# Nanobody design against an HMA domain-containing protein

The target is an HMA domain-containing protein from Dipteronia sinensis.

Target sequence: MEQQMVIKVPMSGEKNRTKVLTIVAKTHGVTSVAIKGPDGDRVVVTGNRVDSAELTRSLRKKIGDATIVSMQSLNEST

Starting nanobody, numbered sequentially along the chain: QVQLQESGGGLVQAGGSLRLSCAASGRTSSIIIMGWFRQAPGTEREFVAAIIVSSGSPYYADSVKGRFTISIDKAKNTVYLQMNSLKPEDTAVYYCAALAQLSRDKFKLYWGQGTQVTVSS

Structure prediction before any mutation:
Amino acid sequence: MEQQMVIKVPMSGEKNRTKVLTIVAKTHGVTSVAIKGPDGDRVVVTGNRVDSAELTRSLRKKIGDATIVSMQSLNEST
Amino acid sequence: QVQLQESGGGLVQAGGSLRLSCAASGRTSSIIIMGWFRQAPGTEREFVAAIIVSSGSPYYADSVKGRFTISIDKAKNTVYLQMNSLKPEDTAVYYCAALAQLSRDKFKLYWGQGTQVTVSS
Repeated sequence: MEQQMVIKVPMSGEKNRTKVLTIVAKTHGVTSVAIKGPDGDRVVVTGNRVDSAELTRSLRKKIGDATIVSMQSLNEST
Repeated sequence: QVQLQESGGGLVQAGGSLRLSCAASGRTSSIIIMGWFRQAPGTEREFVAAIIVSSGSPYYADSVKGRFTISIDKAKNTVYLQMNSLKPEDTAVYYCAALAQLSRDKFKLYWGQGTQVTVSS
């Protein structure tokens, strides 16, 4: 089951952008990343069985305030 | 769309050196960051090093700073990891990774198949 989450995080400067991408990439299960929002401060992470709490904690420790804006499953049986 | 091929792994004595290579093919112009991760049995995959393709700016995990050097040959779309002063705790499968920009705001991670590095004492 693939899931998508949106995390608001400050990504000022190329160095912080690289740190964010590295943190996301090291998280088990991540398959893709998108940067969204008018200020480029939302990271959309897609993956399988991604630990969103651990990812957010890592972002807060290395970058700054990080807040989960949304989470959803991309696969859904009806 | 991006394929990664690692090479250079093997068995080496503690204190020794190895150089890993990762050649990218396919839509290589879309790659913005290349790097290395490693995973030992029973552990989580961990970041080792990354390099920004456009600037050549390198980034390292604290555990490898001063011992490992990442570099890139842009003409060959190949990233290298020079590993010096190797320790048994560096034993792992090393994975090359590439972050490719698919559009202005979309990125995808591509992974190689991994190369084994074994450091004996």

All structures and effects on binding here are computed predictions, not measurements.

## 1. L109W

L109W, in the binder's CDR3, ranks worse than the starting design, which is the first baseline. Tryptophan replaces leucine with a much larger, rigid ring system. Neither design has a reliably modelled position on the target, so contacts cannot explain the drop.

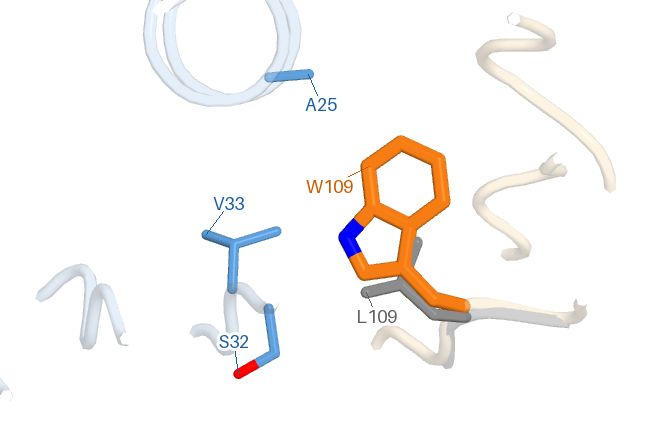
L109W near target A25, S32 and V33, with the old binder overlaid on the new pose, the old side chain gray, the new one orange and target residues blue. Each close-up shows one of several predicted models, with close polar atoms joined by dashes; the text follows the consensus of the predictions, so the two can differ.

## 2. Y59F

Y59F, in CDR2, leaves predicted binding about the same. It removes a hydroxyl and keeps the aromatic ring. The binding mode remains uncertain, and the baseline keeps tyrosine.

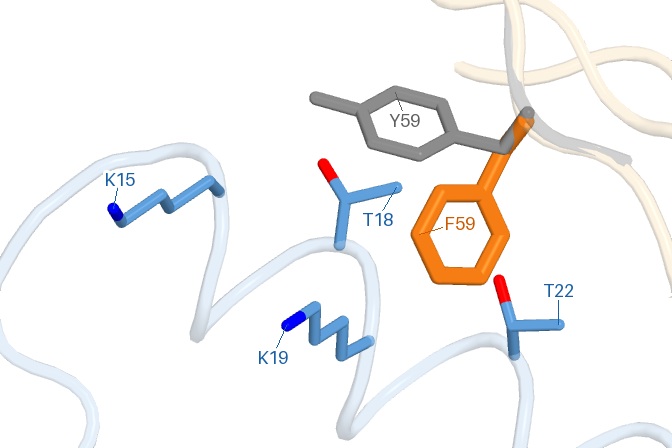
Y59F with target K15, T18, K19 and T22.

## 3. F107S

The CDR3 mutation F107S is predicted to impair binding. Serine gives up a broad hydrophobic ring for a small polar group. That lost surface may matter, though neither pose is dependable enough to show it.

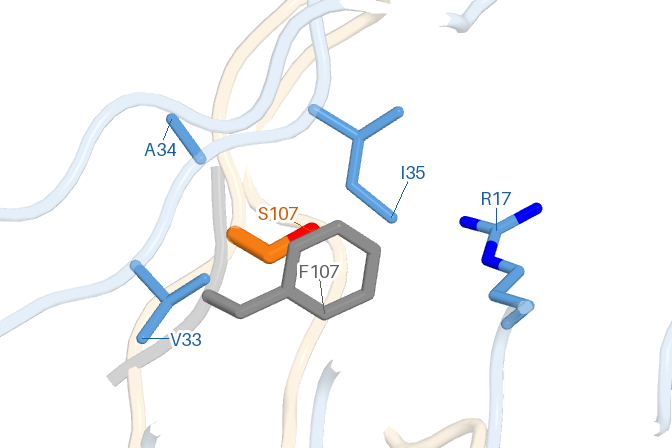
F107S with target R17, V33, A34 and I35.

## 4. D105V

With D105V, also in CDR3, the ranking is essentially unchanged. Trading a negative charge for a branched hydrophobic group does not settle the binder's placement, and aspartate stays.

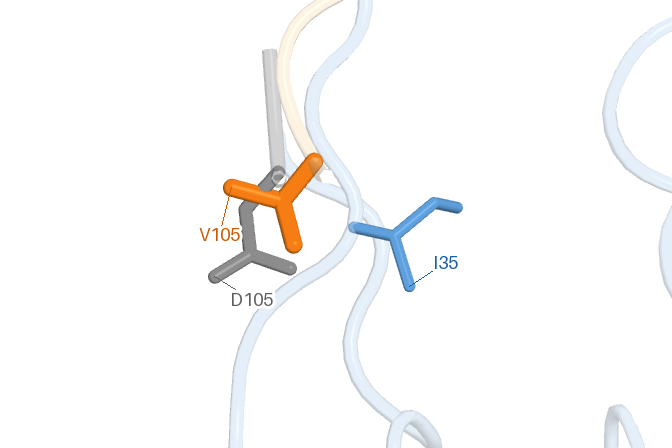
D105V with target I35.

## 5. L99V

The L99V variant is predicted to bind more weakly. Valine shortens this CDR3 side chain and branches closer to the backbone. No trustworthy contacts are available before or after the change.

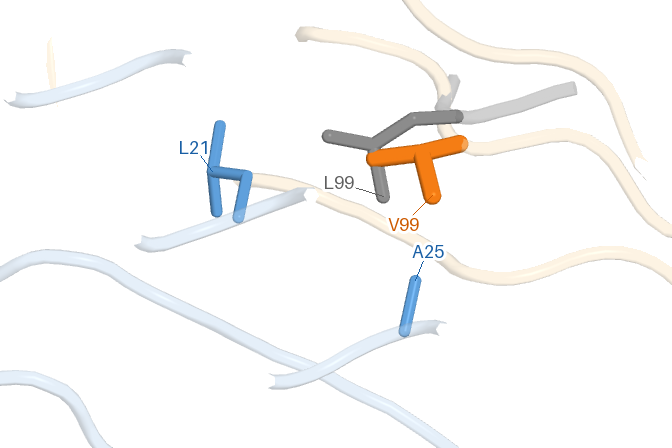
L99V with target L21 and A25.

## 6. L99P

L99P ranks worse than the baseline. Proline removes a backbone NH and restricts the shape of CDR3, but the pose is too uncertain to tie the result to either effect.

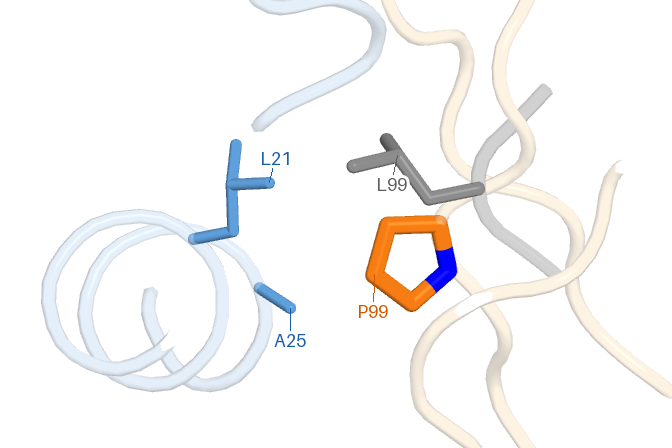
L99P with target L21 and A25.

## 7. I52F

In CDR2, I52F is predicted to weaken binding. The side chain stays hydrophobic while becoming larger and flatter. The docking is unresolved with either residue, which leaves the cause open.

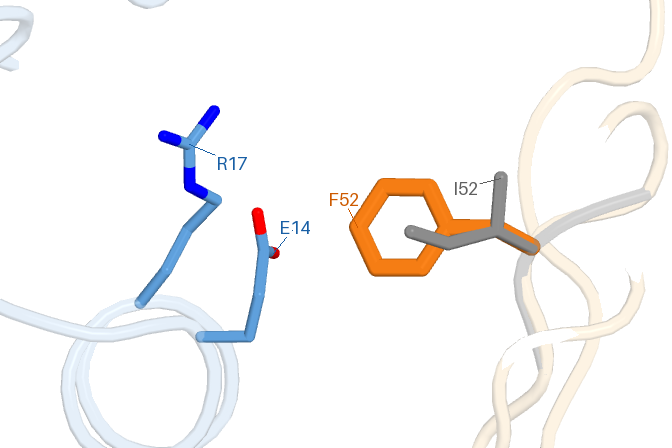
I52F near target E14 and R17, with the old binder overlaid on the new pose.

## 8. D105P

D105P lowers the ranking. Since valine removes the same charge without penalty, proline's constrained backbone or missing NH is the likelier cause. This is an inference from chemistry, with no firm pose behind it.

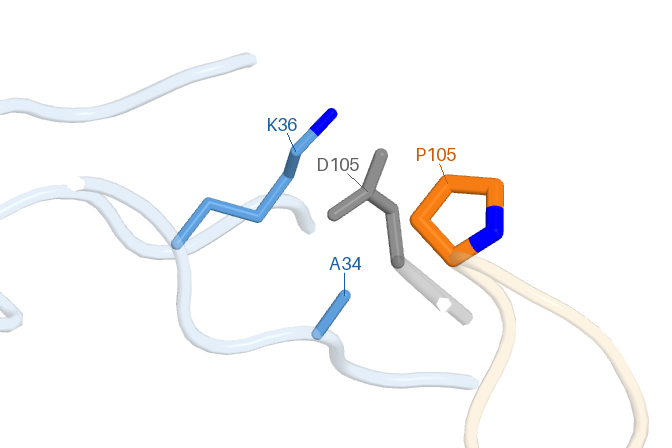
D105P near target A34 and K36, with the old binder overlaid on the new pose.

## 9. F107L

F107L is predicted to bind more weakly than the baseline. Leucine keeps this CDR3 position hydrophobic but lacks the ring, suggesting that hydrophobicity alone is insufficient. The binder's placement is still unclear.

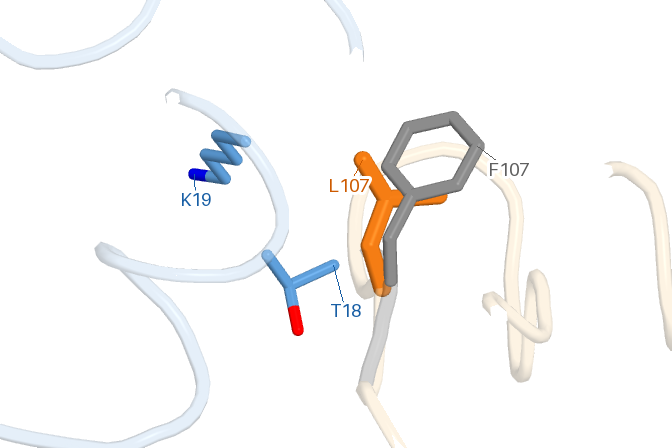
F107L near target T18 and K19, with the old binder overlaid on the new pose.

## 10. F107M

The F107M variant ranks worse. Flexible methionine, like serine and leucine, fails to stand in for phenylalanine. The pattern points to a preference for an aromatic residue, although no reliable contacts confirm it.

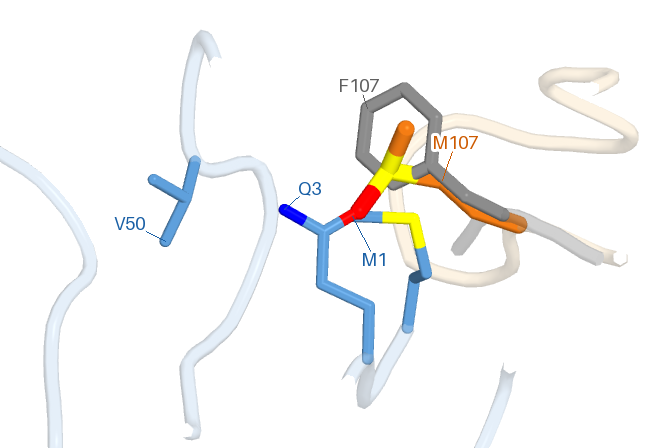
F107M near target M1, Q3 and V50, with the old binder overlaid on the new pose.

## 11. I52Y

I52Y is predicted to impair binding, again without a credible pose. Both aromatic replacements fare worse than isoleucine, so this CDR2 position may suit a compact side chain. The starting design remains the baseline.

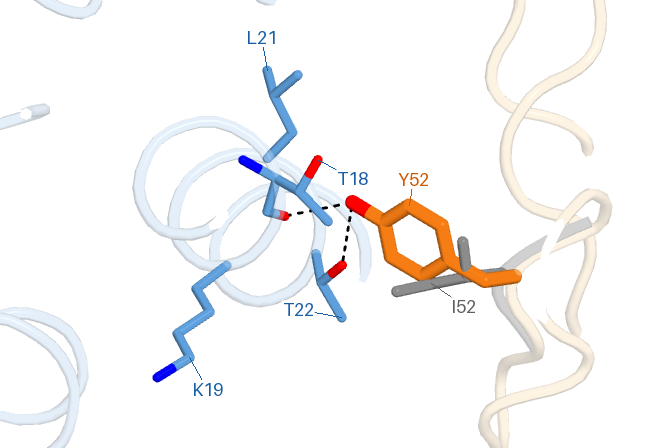
I52Y near target T18, K19, L21 and T22, with the old binder overlaid on the new pose.

## 12. F107Y

F107Y is predicted to improve binding and becomes the new baseline. With phenylalanine the binder has no dependable placement, whereas with tyrosine a defined interface appears. Y107 lies against target L21, V33 and I35 and hydrogen-bonds to target R17. Its backbone also forms a hydrogen bond with the backbone of V33, in a target strand.

The mutation adds only a hydroxyl. A plausible reading is that the ring covers hydrophobic surface between the target's helix and strands while the hydroxyl anchors it at R17. Serine, leucine and methionine cannot offer that combination.

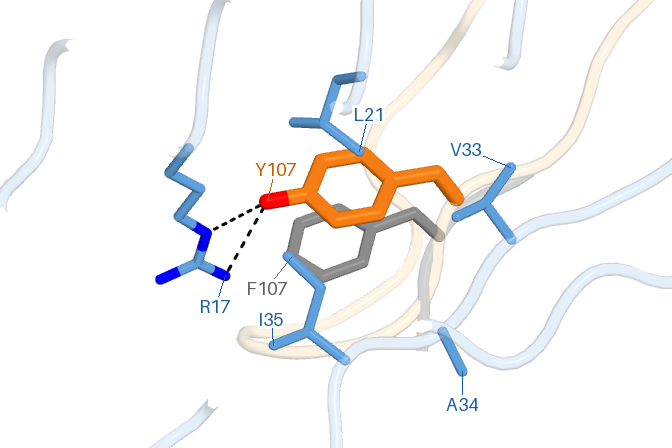
F107Y with target R17, L21, V33, A34 and I35.

## 13. L109W

On the baseline carrying Y107, L109W ranks far worse. The backbone of binder L109 hydrogen-bonds to that of target T31, but with tryptophan the whole pose becomes unreliable. Tryptophan has the same backbone groups, so its bulk may be what prevents CDR3 from lying along the target strand. The mutation is unfavorable on both backgrounds, and leucine stays.

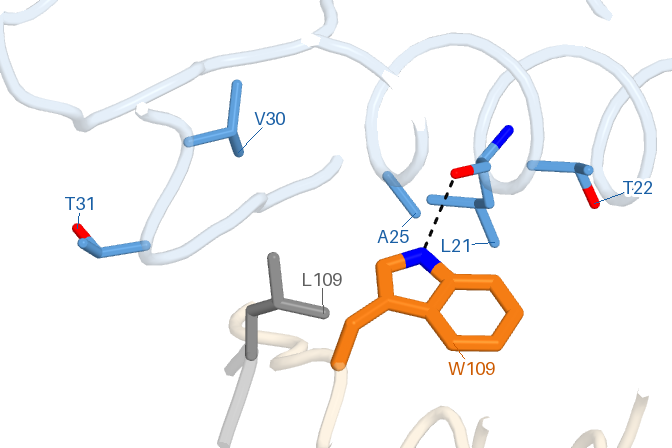
L109W with target L21, T22, A25, V30 and T31.

## 14. L99F

L99F is predicted to bind more weakly. In the baseline, binder L99 makes a hydrophobic contact with target L21, and with phenylalanine the model no longer places the binder convincingly. Given that valine and proline also rank worse on the starting background, leucine's particular length and shape seem to suit this spot. It is retained.

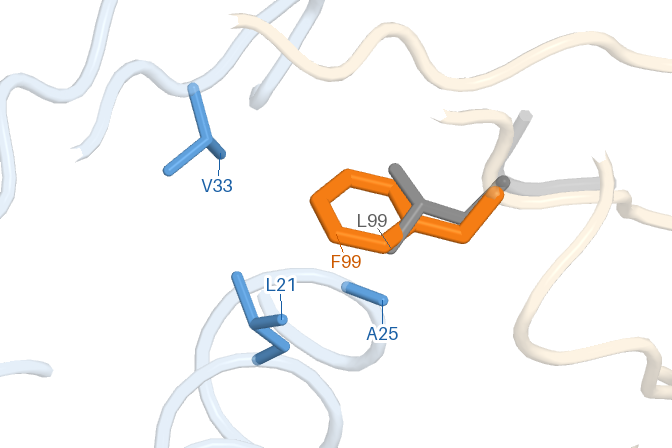
L99F with target L21, A25 and V33.

## 15. I32F

The CDR1 mutation I32F ranks better and joins F107Y in the baseline. Binder I32 only grazes target L21, while F32 rests against both T18 and L21 on the target helix. The larger ring probably covers nonpolar surface that isoleucine leaves exposed.

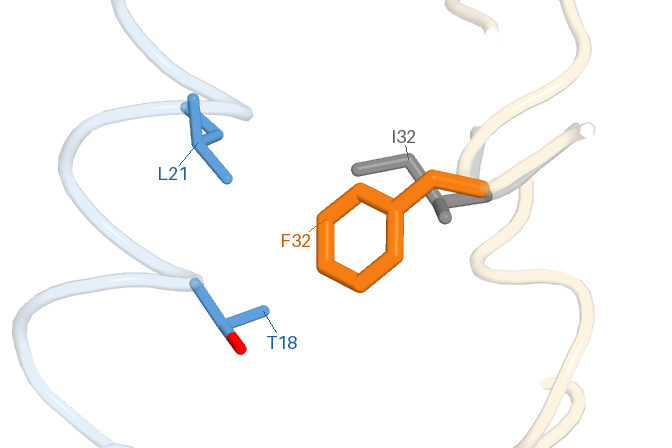
I32F with target T18 and L21.

## 16. I33L

With I33L, also in CDR1, the binder is predicted to bind more tightly, and the mutation is kept. Both side chains contact target T22. Elsewhere, a hydrogen bond involving backbone between binder R45 and target H28 is lost. Leucine's different branching may fit the helix more comfortably, but the contacts do not explain the gain.

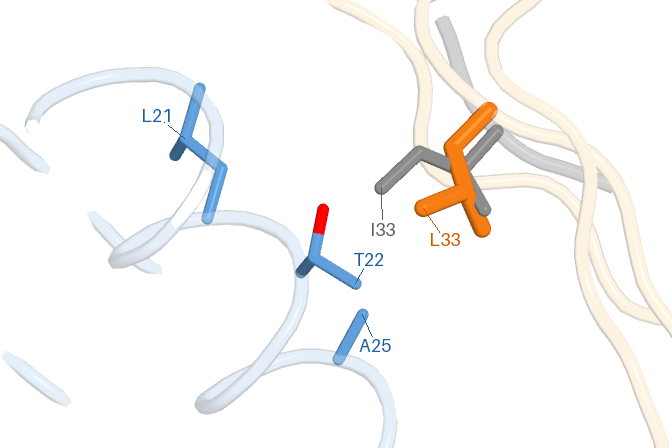
I33L with target L21, T22 and A25.

## The best design

The best design carries I32F, I33L and F107Y. It ranks far better than the start, and its predicted interface is moderately confident.

Final sequence: QVQLQESGGGLVQAGGSLRLSCAASGRTSSIFLMGWFRQAPGTEREFVAAIIVSSGSPYYADSVKGRFTISIDKAKNTVYLQMNSLKPEDTAVYYCAALAQLSRDKYKLYWGQGTQVTVSS

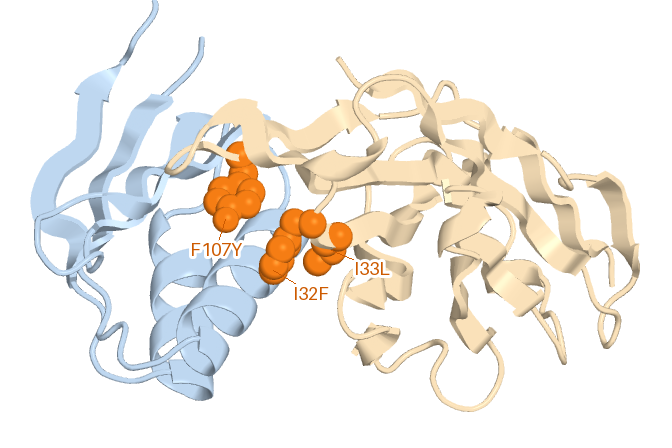
The final complex, with the target pale blue, the binder pale orange and side chains that differ from the start as orange spheres.

## What the predictions favor

The predictions favor a binder that runs CDR3 along the target's strand and covers the neighboring helix with hydrophobic side chains. Binder D105, Y107 and L109 form backbone hydrogen bonds with target I35, V33 and T31, respectively, and binder K106 touches target A34. Tyrosine is preferred at 107, where it contacts target L21 and V33 and hydrogen-bonds to R17.

On the helix, the favored binder residues are phenylalanine at 32 against target T18 and L21, leucine at 99 against L21, leucine at 33 against T22, and isoleucine at 52 against T18. Binder Y59 also meets target T22, though its hydroxyl appears dispensable in the starting design. In the framework, F37 and F47 contact target K26, and E44 contacts target H28, but no variant tests these positions.

The changes to avoid are non-aromatic residues at binder position 107, tryptophan at 109, aromatic rings at 52, proline at 105, and valine, proline or phenylalanine at 99. Most of these are tested only on a background without a reliable pose, so their structural explanations remain tentative.